Tuning a minibinder against a Streptomyces SH3b protein

The starting design was a helical minibinder of 94 residues, modelled with its fourth and fifth helices against loops of an SH3b domain-containing protein from Streptomyces.

Target: MSFRRRAGTGLFAVLMAFAVTPTLVTPAEAAVHDCRVSGDRAVCAYVTGIDAGSWLNMRTGPGYGYADVPYGRLNNGAEVGLKCWSTGDGAADNPHSRYWMYIDTGVRAGWVNDWYLDTGDPAVWQQRIPHC

Starting binder: SKKKVEQLVAILKEGDKEKLKAFFKSLSKEELKELIKDFLKALEKGELKPNFKLTPEQKNNSEQTVALAAKRAGASEAQIEFYFEKADKLFEPQ

Modelled complex:
């Protein structure tokens, strides 16, 4: 994990004296990021956690009882825009993960469980992604 | 522009997502529009042979990457639907 820091110019010199700060760590960690989807500013995440040989299907609603979006198959590393969130079925790999994202790939839109996105802590991404 | 379609087909047969993205990025906006127009026309006329040996992952990556490029080039929703239908069969393993 890495430290994230918002330092003012003068603060740098003073903080060296007690740099044993709270050790929020260096993450190449899950978090939403700024991006563009079809040229428009957006908040994005990457698809993660899909088993080799499989894919993630976007659905027409926030659950596995909803149909797949045609041609909406995603692999690990796909970057997707996050439009809004809702709750629904628990993820297949983690029944406690019930947040679903309505996402935009630039050519298709649909729902995926947040478990398969590197969005990180819901308390953080909910500040940026509105509830549908 | 026939040469660019041949280049695109060659890259698609490799199944290399990053090479495909780089190829599209190397084109001007007008070059991309012309390439997509010519590629969709070749698909419509059945001029592209289904001789691709792609894994399911490579197929999905290629389908989405070309669709995104086509949308950037101004392809209509109907053209995107047409592309997906043809590409799904074009990229099936032999």
């Amino acid at each position: 994990m890495s430290f994230r820091r918002r330092a003012g110019t003068g603060l740098f010199a003073v903080l060296m004296a007690f740099a044993v700060t709270p050790t929020l760590v260096t993450p190449a960690e899950a978090a939403v990021h700024d991006c563009r989807v079809s040229g428009d500013r957006a908040v994005c995440a990457y698809v993660t956690g899909i088993d080799a040989g499989s894919w993630l299907n976007m659905r027409t609603g926030p659950g596995y009882g909803y149909a797949d979006v045609p041609y909406g198959r995603l692999n690990n590393g796909a970057e997707v825009g996050l439009k809004c969130w809702s709750t629904g079925d628990g993820a297949a790999d983690n029944p406690h993960s019930r947040y679903w994202m309505y996402i935009d790939t630039g050519v298709r839109a649909g729902w995926v469980n947040d478990w398969y996105l590197d969005t990180g802590d819901p308390a953080v991404w909910q500040q940026r992604i509105p509830h549908c | 522009s026939k040469k660019k379609v041949e280049q695109l087909v060659a890259i698609l047969k490799e199944g290399d997502k990053e090479k495909l993205k780089a190829f599209f990025k190397s084109l001007s906006k007008e070059e991309l529009k012309e390439l997509i127009k010519d590629f969709l026309k070749a698909l419509e006329k059945g001029e592209l042979k289904p001789n691709f040996k792609l894994t399911p992952e490579q197929k999905n990556n290629s389908e989405q990457t070309v669709a995104l490029a086509a949308k950037r080039a101004g392809a209509s929703e109907a053209q995107i639907e047409f592309y997906f239908e043809k590409a799904d069969k074009l990229f099936e393993p032999q």

On the binder's helix 4, E57 and N61 hydrogen-bonded to target N75, N60 lay against target R73, and Q64 bonded to the backbone of target Y71. Binder L68 and K71 covered target G106 and V107. On helix 5, E77 and E81 formed salt bridges with target R108, F84 rested on target Y71 and R108, and D88 also met that tyrosine.

All structures and binding effects here came from prediction, not from experiments. Each mutant was built from and compared with the best design so far, called the reference.

The E57L+Q64M+E77D mutant was predicted to bind far more weakly than the reference. It altered the binder's links to target N75, Y71 and R108 together, and could no longer be placed reliably on the target. Methionine cannot reproduce glutamine's side-chain hydrogen bond, but no single replacement could be blamed.

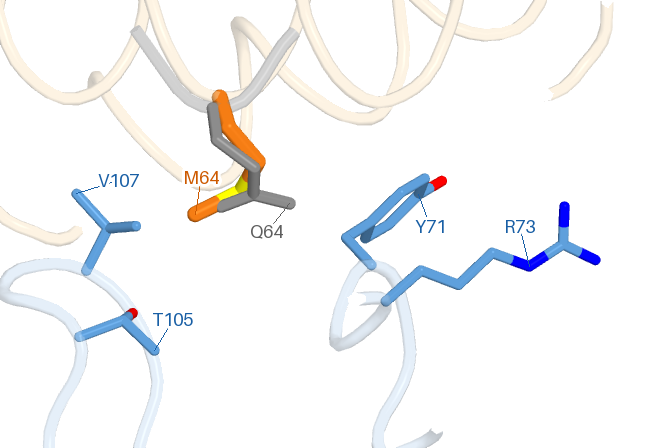
Binder Q64M near target Y71, R73, T105 and V107, with the old side chain gray, the new one orange and target residues blue. Dashes in these pictures mark polar contacts in a single prediction; the text follows the consensus of the predictions, so the two can differ.

With E57A+N61G, the binder's modelled engagement was severely impaired. Both original residues had contacted target N75, and the mutant's position was uncertain. Trimming them may have left N75 poorly held, and glycine may also have loosened helix 4.

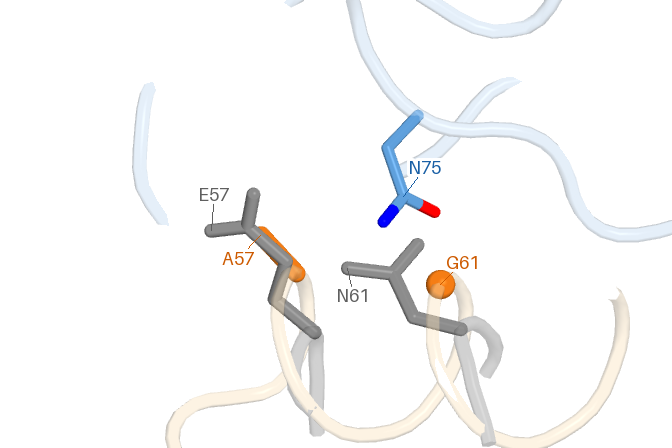
Binder E57A+N61G beside target N75.

F84E gave a worse predicted binder. The phenylalanine had lain against target Y71 and R108, and no dependable arrangement emerged with glutamate. Although an acid could in principle pair with the arginine, this spot seemed to prefer a broad, nonpolar ring.

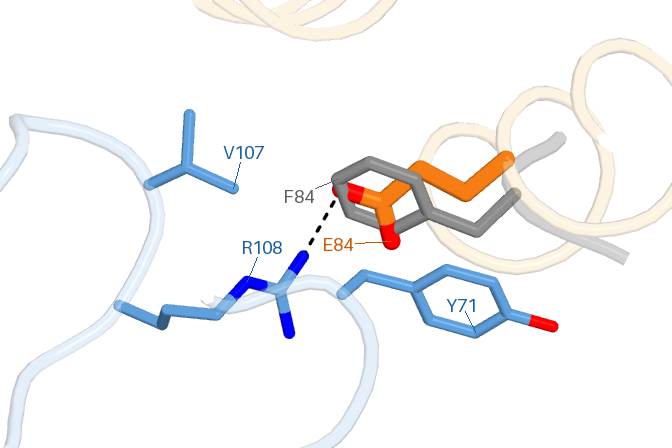
Binder F84E with target Y71, V107 and R108.

The Q7E mutant's computed affinity was roughly maintained, and the reference stayed. Position 7 lay on binder helix 1, where neither side chain made lasting contact with the target, which probably explained why the added charge mattered little.

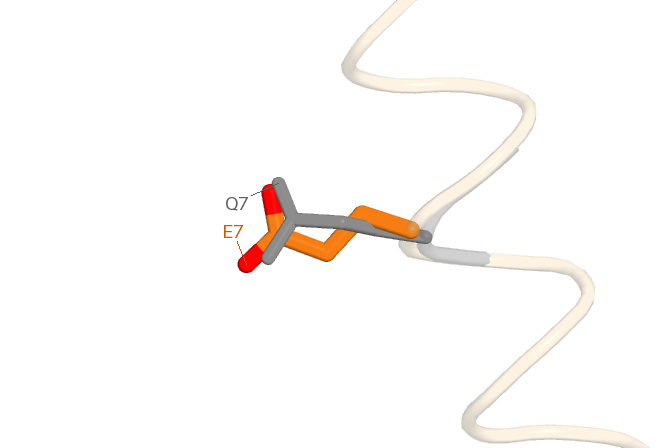
Binder Q7E, with no target residue close enough to draw.

For predicted binding, I80V+F84H+D88S was highly detrimental. Binder I80 had only grazed target R108, whereas F84 and D88 both leaned on target Y71. The mutant had no trustworthy placement, perhaps because shrinking these side chains together took too much from the contact face of helix 5.

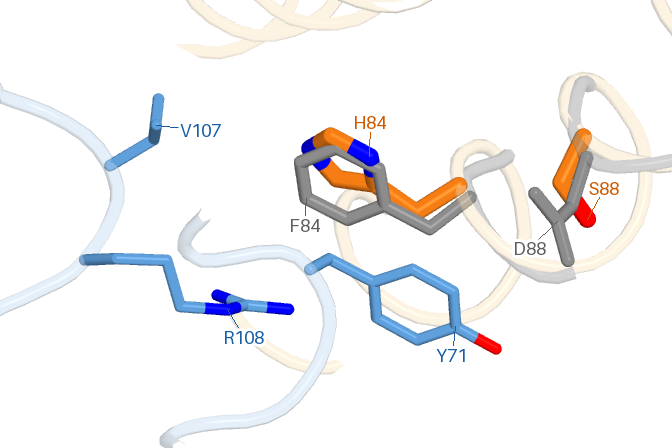
Binder F84H+D88S overlaid on the reference pose, near target Y71, V107 and R108.

The E57N+Q64Y+E77W mutant was expected to show much weaker binding than the reference. The old residues had engaged target N75, the Y71 backbone and R108, while the new contacts could not be established. The large aromatics may have crowded sites previously filled by flexible, polar side chains.

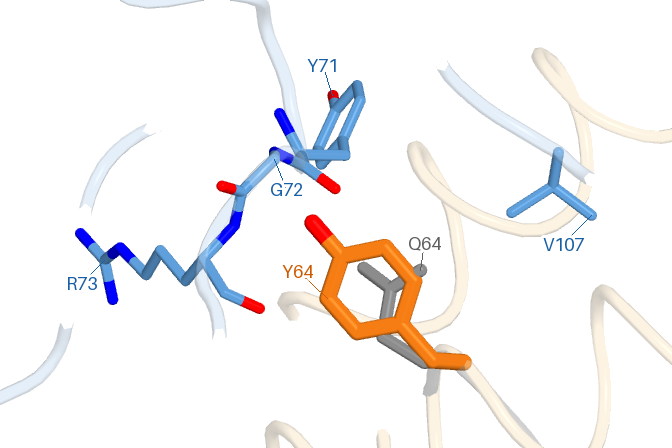
Binder Q64Y overlaid on the reference pose, near target Y71, G72, R73 and V107.

When the binder took on K71S+E77Q+E85I, its predicted engagement was largely preserved, and the reference stood. Binder S71 lost lysine's hydrogen bond to the target G106 backbone, Q77 gave up the salt bridge to target R108, and I85 skimmed target Y71 as glutamate had. Both lost interactions therefore looked dispensable.

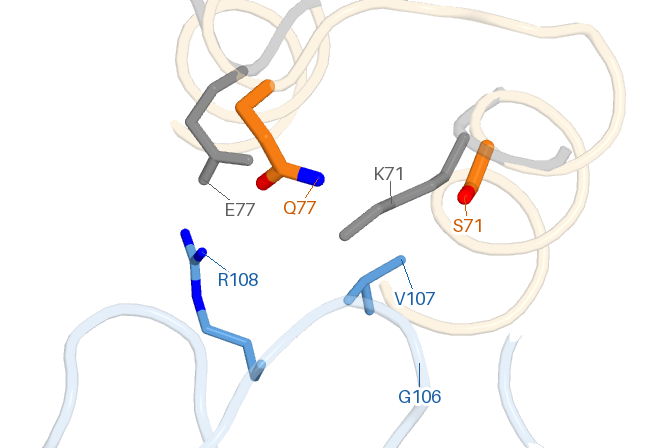
Binder K71S+E77Q with target G106, V107 and R108.

K71N brought no real change in predicted binding and was not kept. The asparagine stayed against target V107 and hydrogen-bonded to target S38 instead of G106. Elsewhere, binder F84 gained contact with V107 and binder E77 lost its salt bridge. Position 71 appeared to accept different polar arrangements.

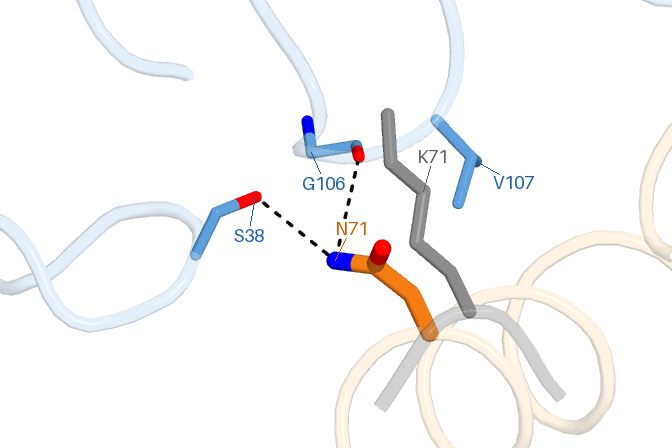
Binder K71N with target S38, G106 and V107.

The E77F mutant's computed affinity decreased sharply, and its docking became uncertain. Losing the salt bridge to target R108 was an unlikely explanation, since other mutants had shed it harmlessly. More plausibly, a bulky hydrophobic ring was unwelcome here, which would also fit the mutant containing E77W.

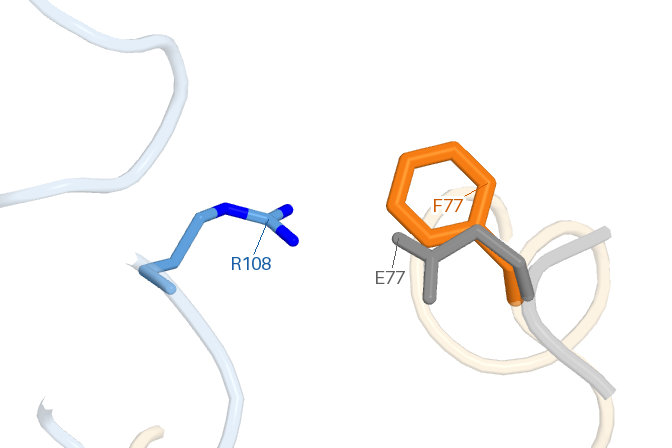
Binder E77F beside target R108.

For modelled binding, N61D was strongly beneficial, and this mutant became the reference. Aspartate hydrogen-bonded to target N75 just as asparagine had, while binder E77 lost its bridge to target R108. A charged acceptor may have strengthened the bond to N75, but the contacts alone did not explain so large a gain.

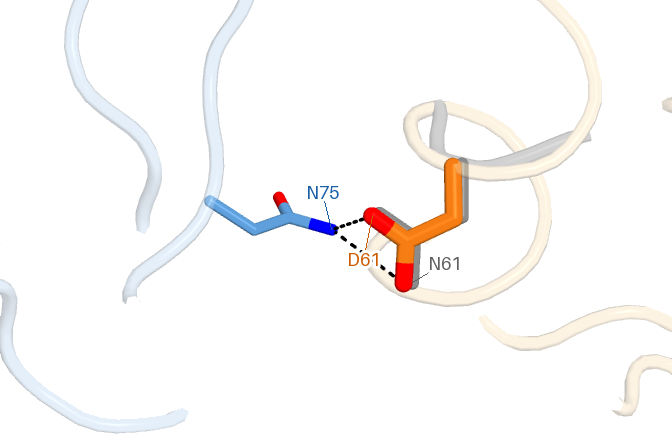
Binder N61D beside target N75.

The P56K+E77S+E92F mutant was predicted to bind more strongly than the reference and took its place, retaining N61D. Binder K56 kept proline's contact with target W55 and added a hydrogen bond to the target G53 backbone. F92, in a binder loop, settled against W55, where glutamate had made no lasting contact, and position 77 remained disengaged.

Binder N60 also gained contact with W55 and a bond to the target R73 backbone, while binder K59 no longer sat near that arginine's like charge. Better coverage of the tryptophan plausibly helped, though the replacements were not tested separately.

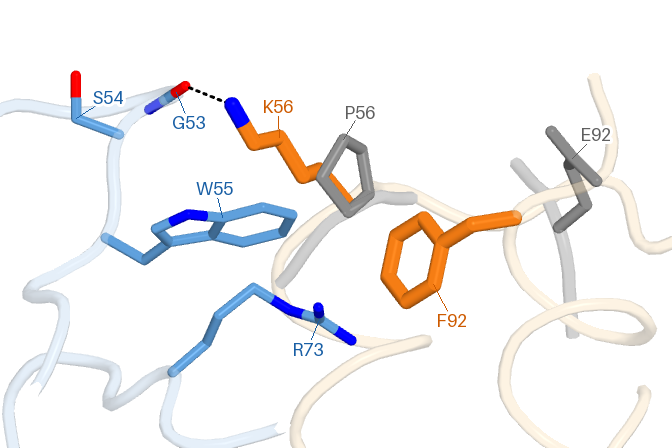
Binder P56K+E92F with target G53, S54, W55 and R73.

With Q64D+F84I+F92Y, expected engagement was badly impaired, and no reliable complex emerged. Binder Q64 had bonded to the target Y71 backbone, F84 had covered target Y71, V107 and R108, and F92 had met target W55. Shorter reach at 64, the missing ring at 84 or the added hydroxyl at 92 could each have contributed.

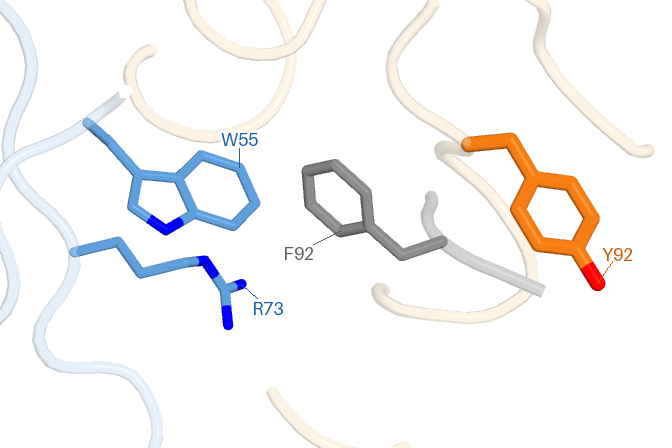
Binder F92Y overlaid on the reference pose, near target W55 and R73.

D88M made a far worse predicted binder. In the reference, the aspartate both touched target Y71 and formed a salt bridge with target R73. Methionine cannot supply that charge, a likely reason for the drop, although the mutant's placement was too uncertain to show its contacts.

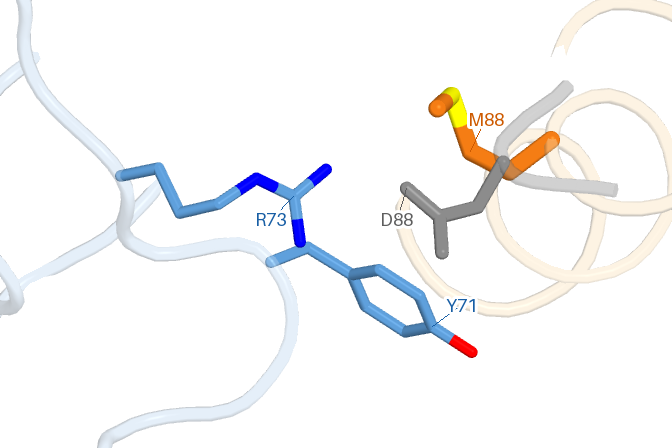
Binder D88M overlaid on the reference pose, near target Y71 and R73.

The K56P+E63L mutant's predicted affinity increased, making it the new reference. The restored proline dropped the bond to target G53 and only brushed target W55, while L63 traded a salt bridge with target R73 for a glancing touch. These thinner contacts did not explain the improvement, but they suggested that neither polar link was essential.

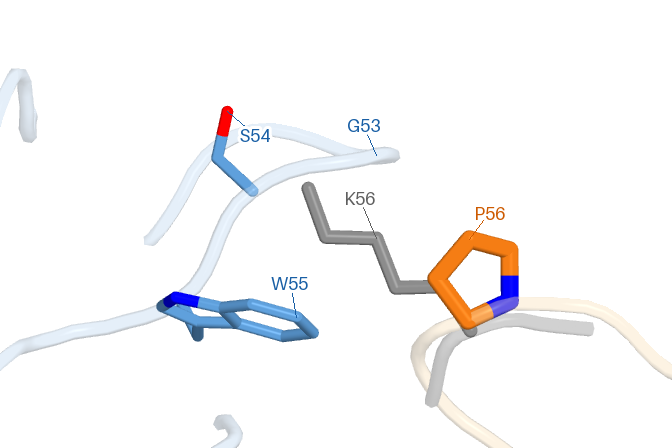
Binder K56P with target G53, S54 and W55.

For computed binding, D88A was very detrimental. Alanine still touched target Y71 but lost the salt bridge to target R73. Binder N60 also lost its contact with target W55 and its hydrogen bonds to R73 and N75, although binder P56 rested more fully on W55. Together with D88M, this suggested that the aspartate's charge helped seat the wider interface.

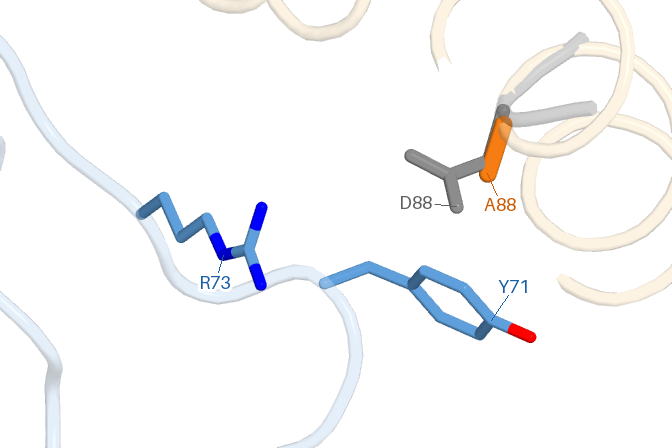
Binder D88A with target Y71 and R73.

The N60E+K71E+D88E mutant was predicted to bind much more weakly than the reference. Binder E60 gained a salt bridge to target R73, but lost asparagine's contact with target W55 and its hydrogen bonds to the R73 backbone and N75. Binder E71 stayed on target V107 and added a bond to target S38, while E88 kept aspartate's contacts. Disruption around position 60 was a plausible cause, though the extra negative charge or the longer side chain at 88 could also have mattered.

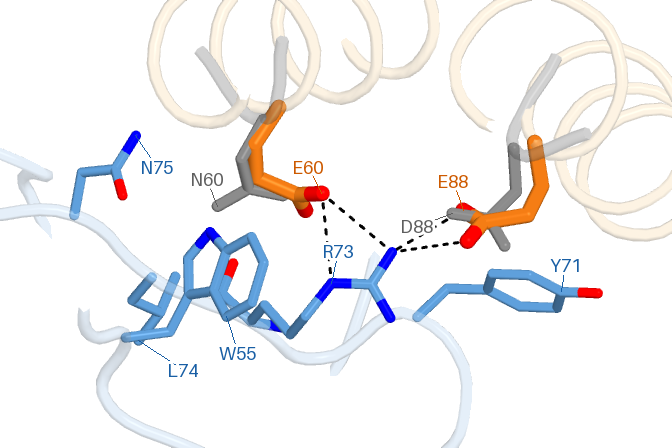
Binder N60E+D88E with target W55, Y71, R73, L74 and N75.

The best design overall carried N61D+E63L+E77S+E92F, with position 56 back at proline. Its predicted binding was far better than that of the start, and its interface was modelled with confidence.

Final binder: SKKKVEQLVAILKEGDKEKLKAFFKSLSKEELKELIKDFLKALEKGELKPNFKLTPEQKNDSLQTVALAAKRAGASSAQIEFYFEKADKLFFPQ

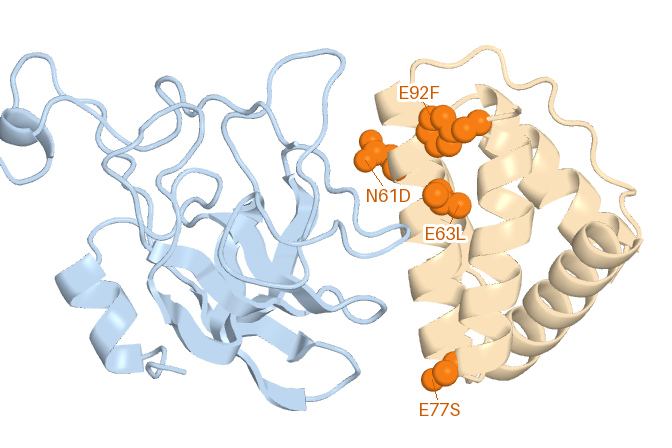
The final complex, with the target pale blue, the binder pale orange and side chains that differ from the start as orange spheres.

Around target R73 and N75, the predictions favored short, polar binder side chains. Aspartate at 61 was the only replacement to help on its own, and aspartate at 88, paired with R73, fared far better than methionine or alanine. Asparagine at 60, glutamate at 57 and glutamine at 64 completed the hydrogen bonding, though these were changed only in combinations.

The favored binder also offered phenylalanine at 84 to target Y71, V107 and R108 and, on less direct evidence, phenylalanine at 92 to target W55. Binder A67 and L68 covered target V107, and binder E81 paired with target R108, but none of these was varied. Binder positions 71 and 77 tolerated neutral polar residues, and 63 did not need its charge.

The predictions argued against an aromatic at binder position 77, an acid at 84, an uncharged residue at 88, and trimming 57 and 61 together. Where a salt bridge sat appeared to matter more to this target than how many the binder made.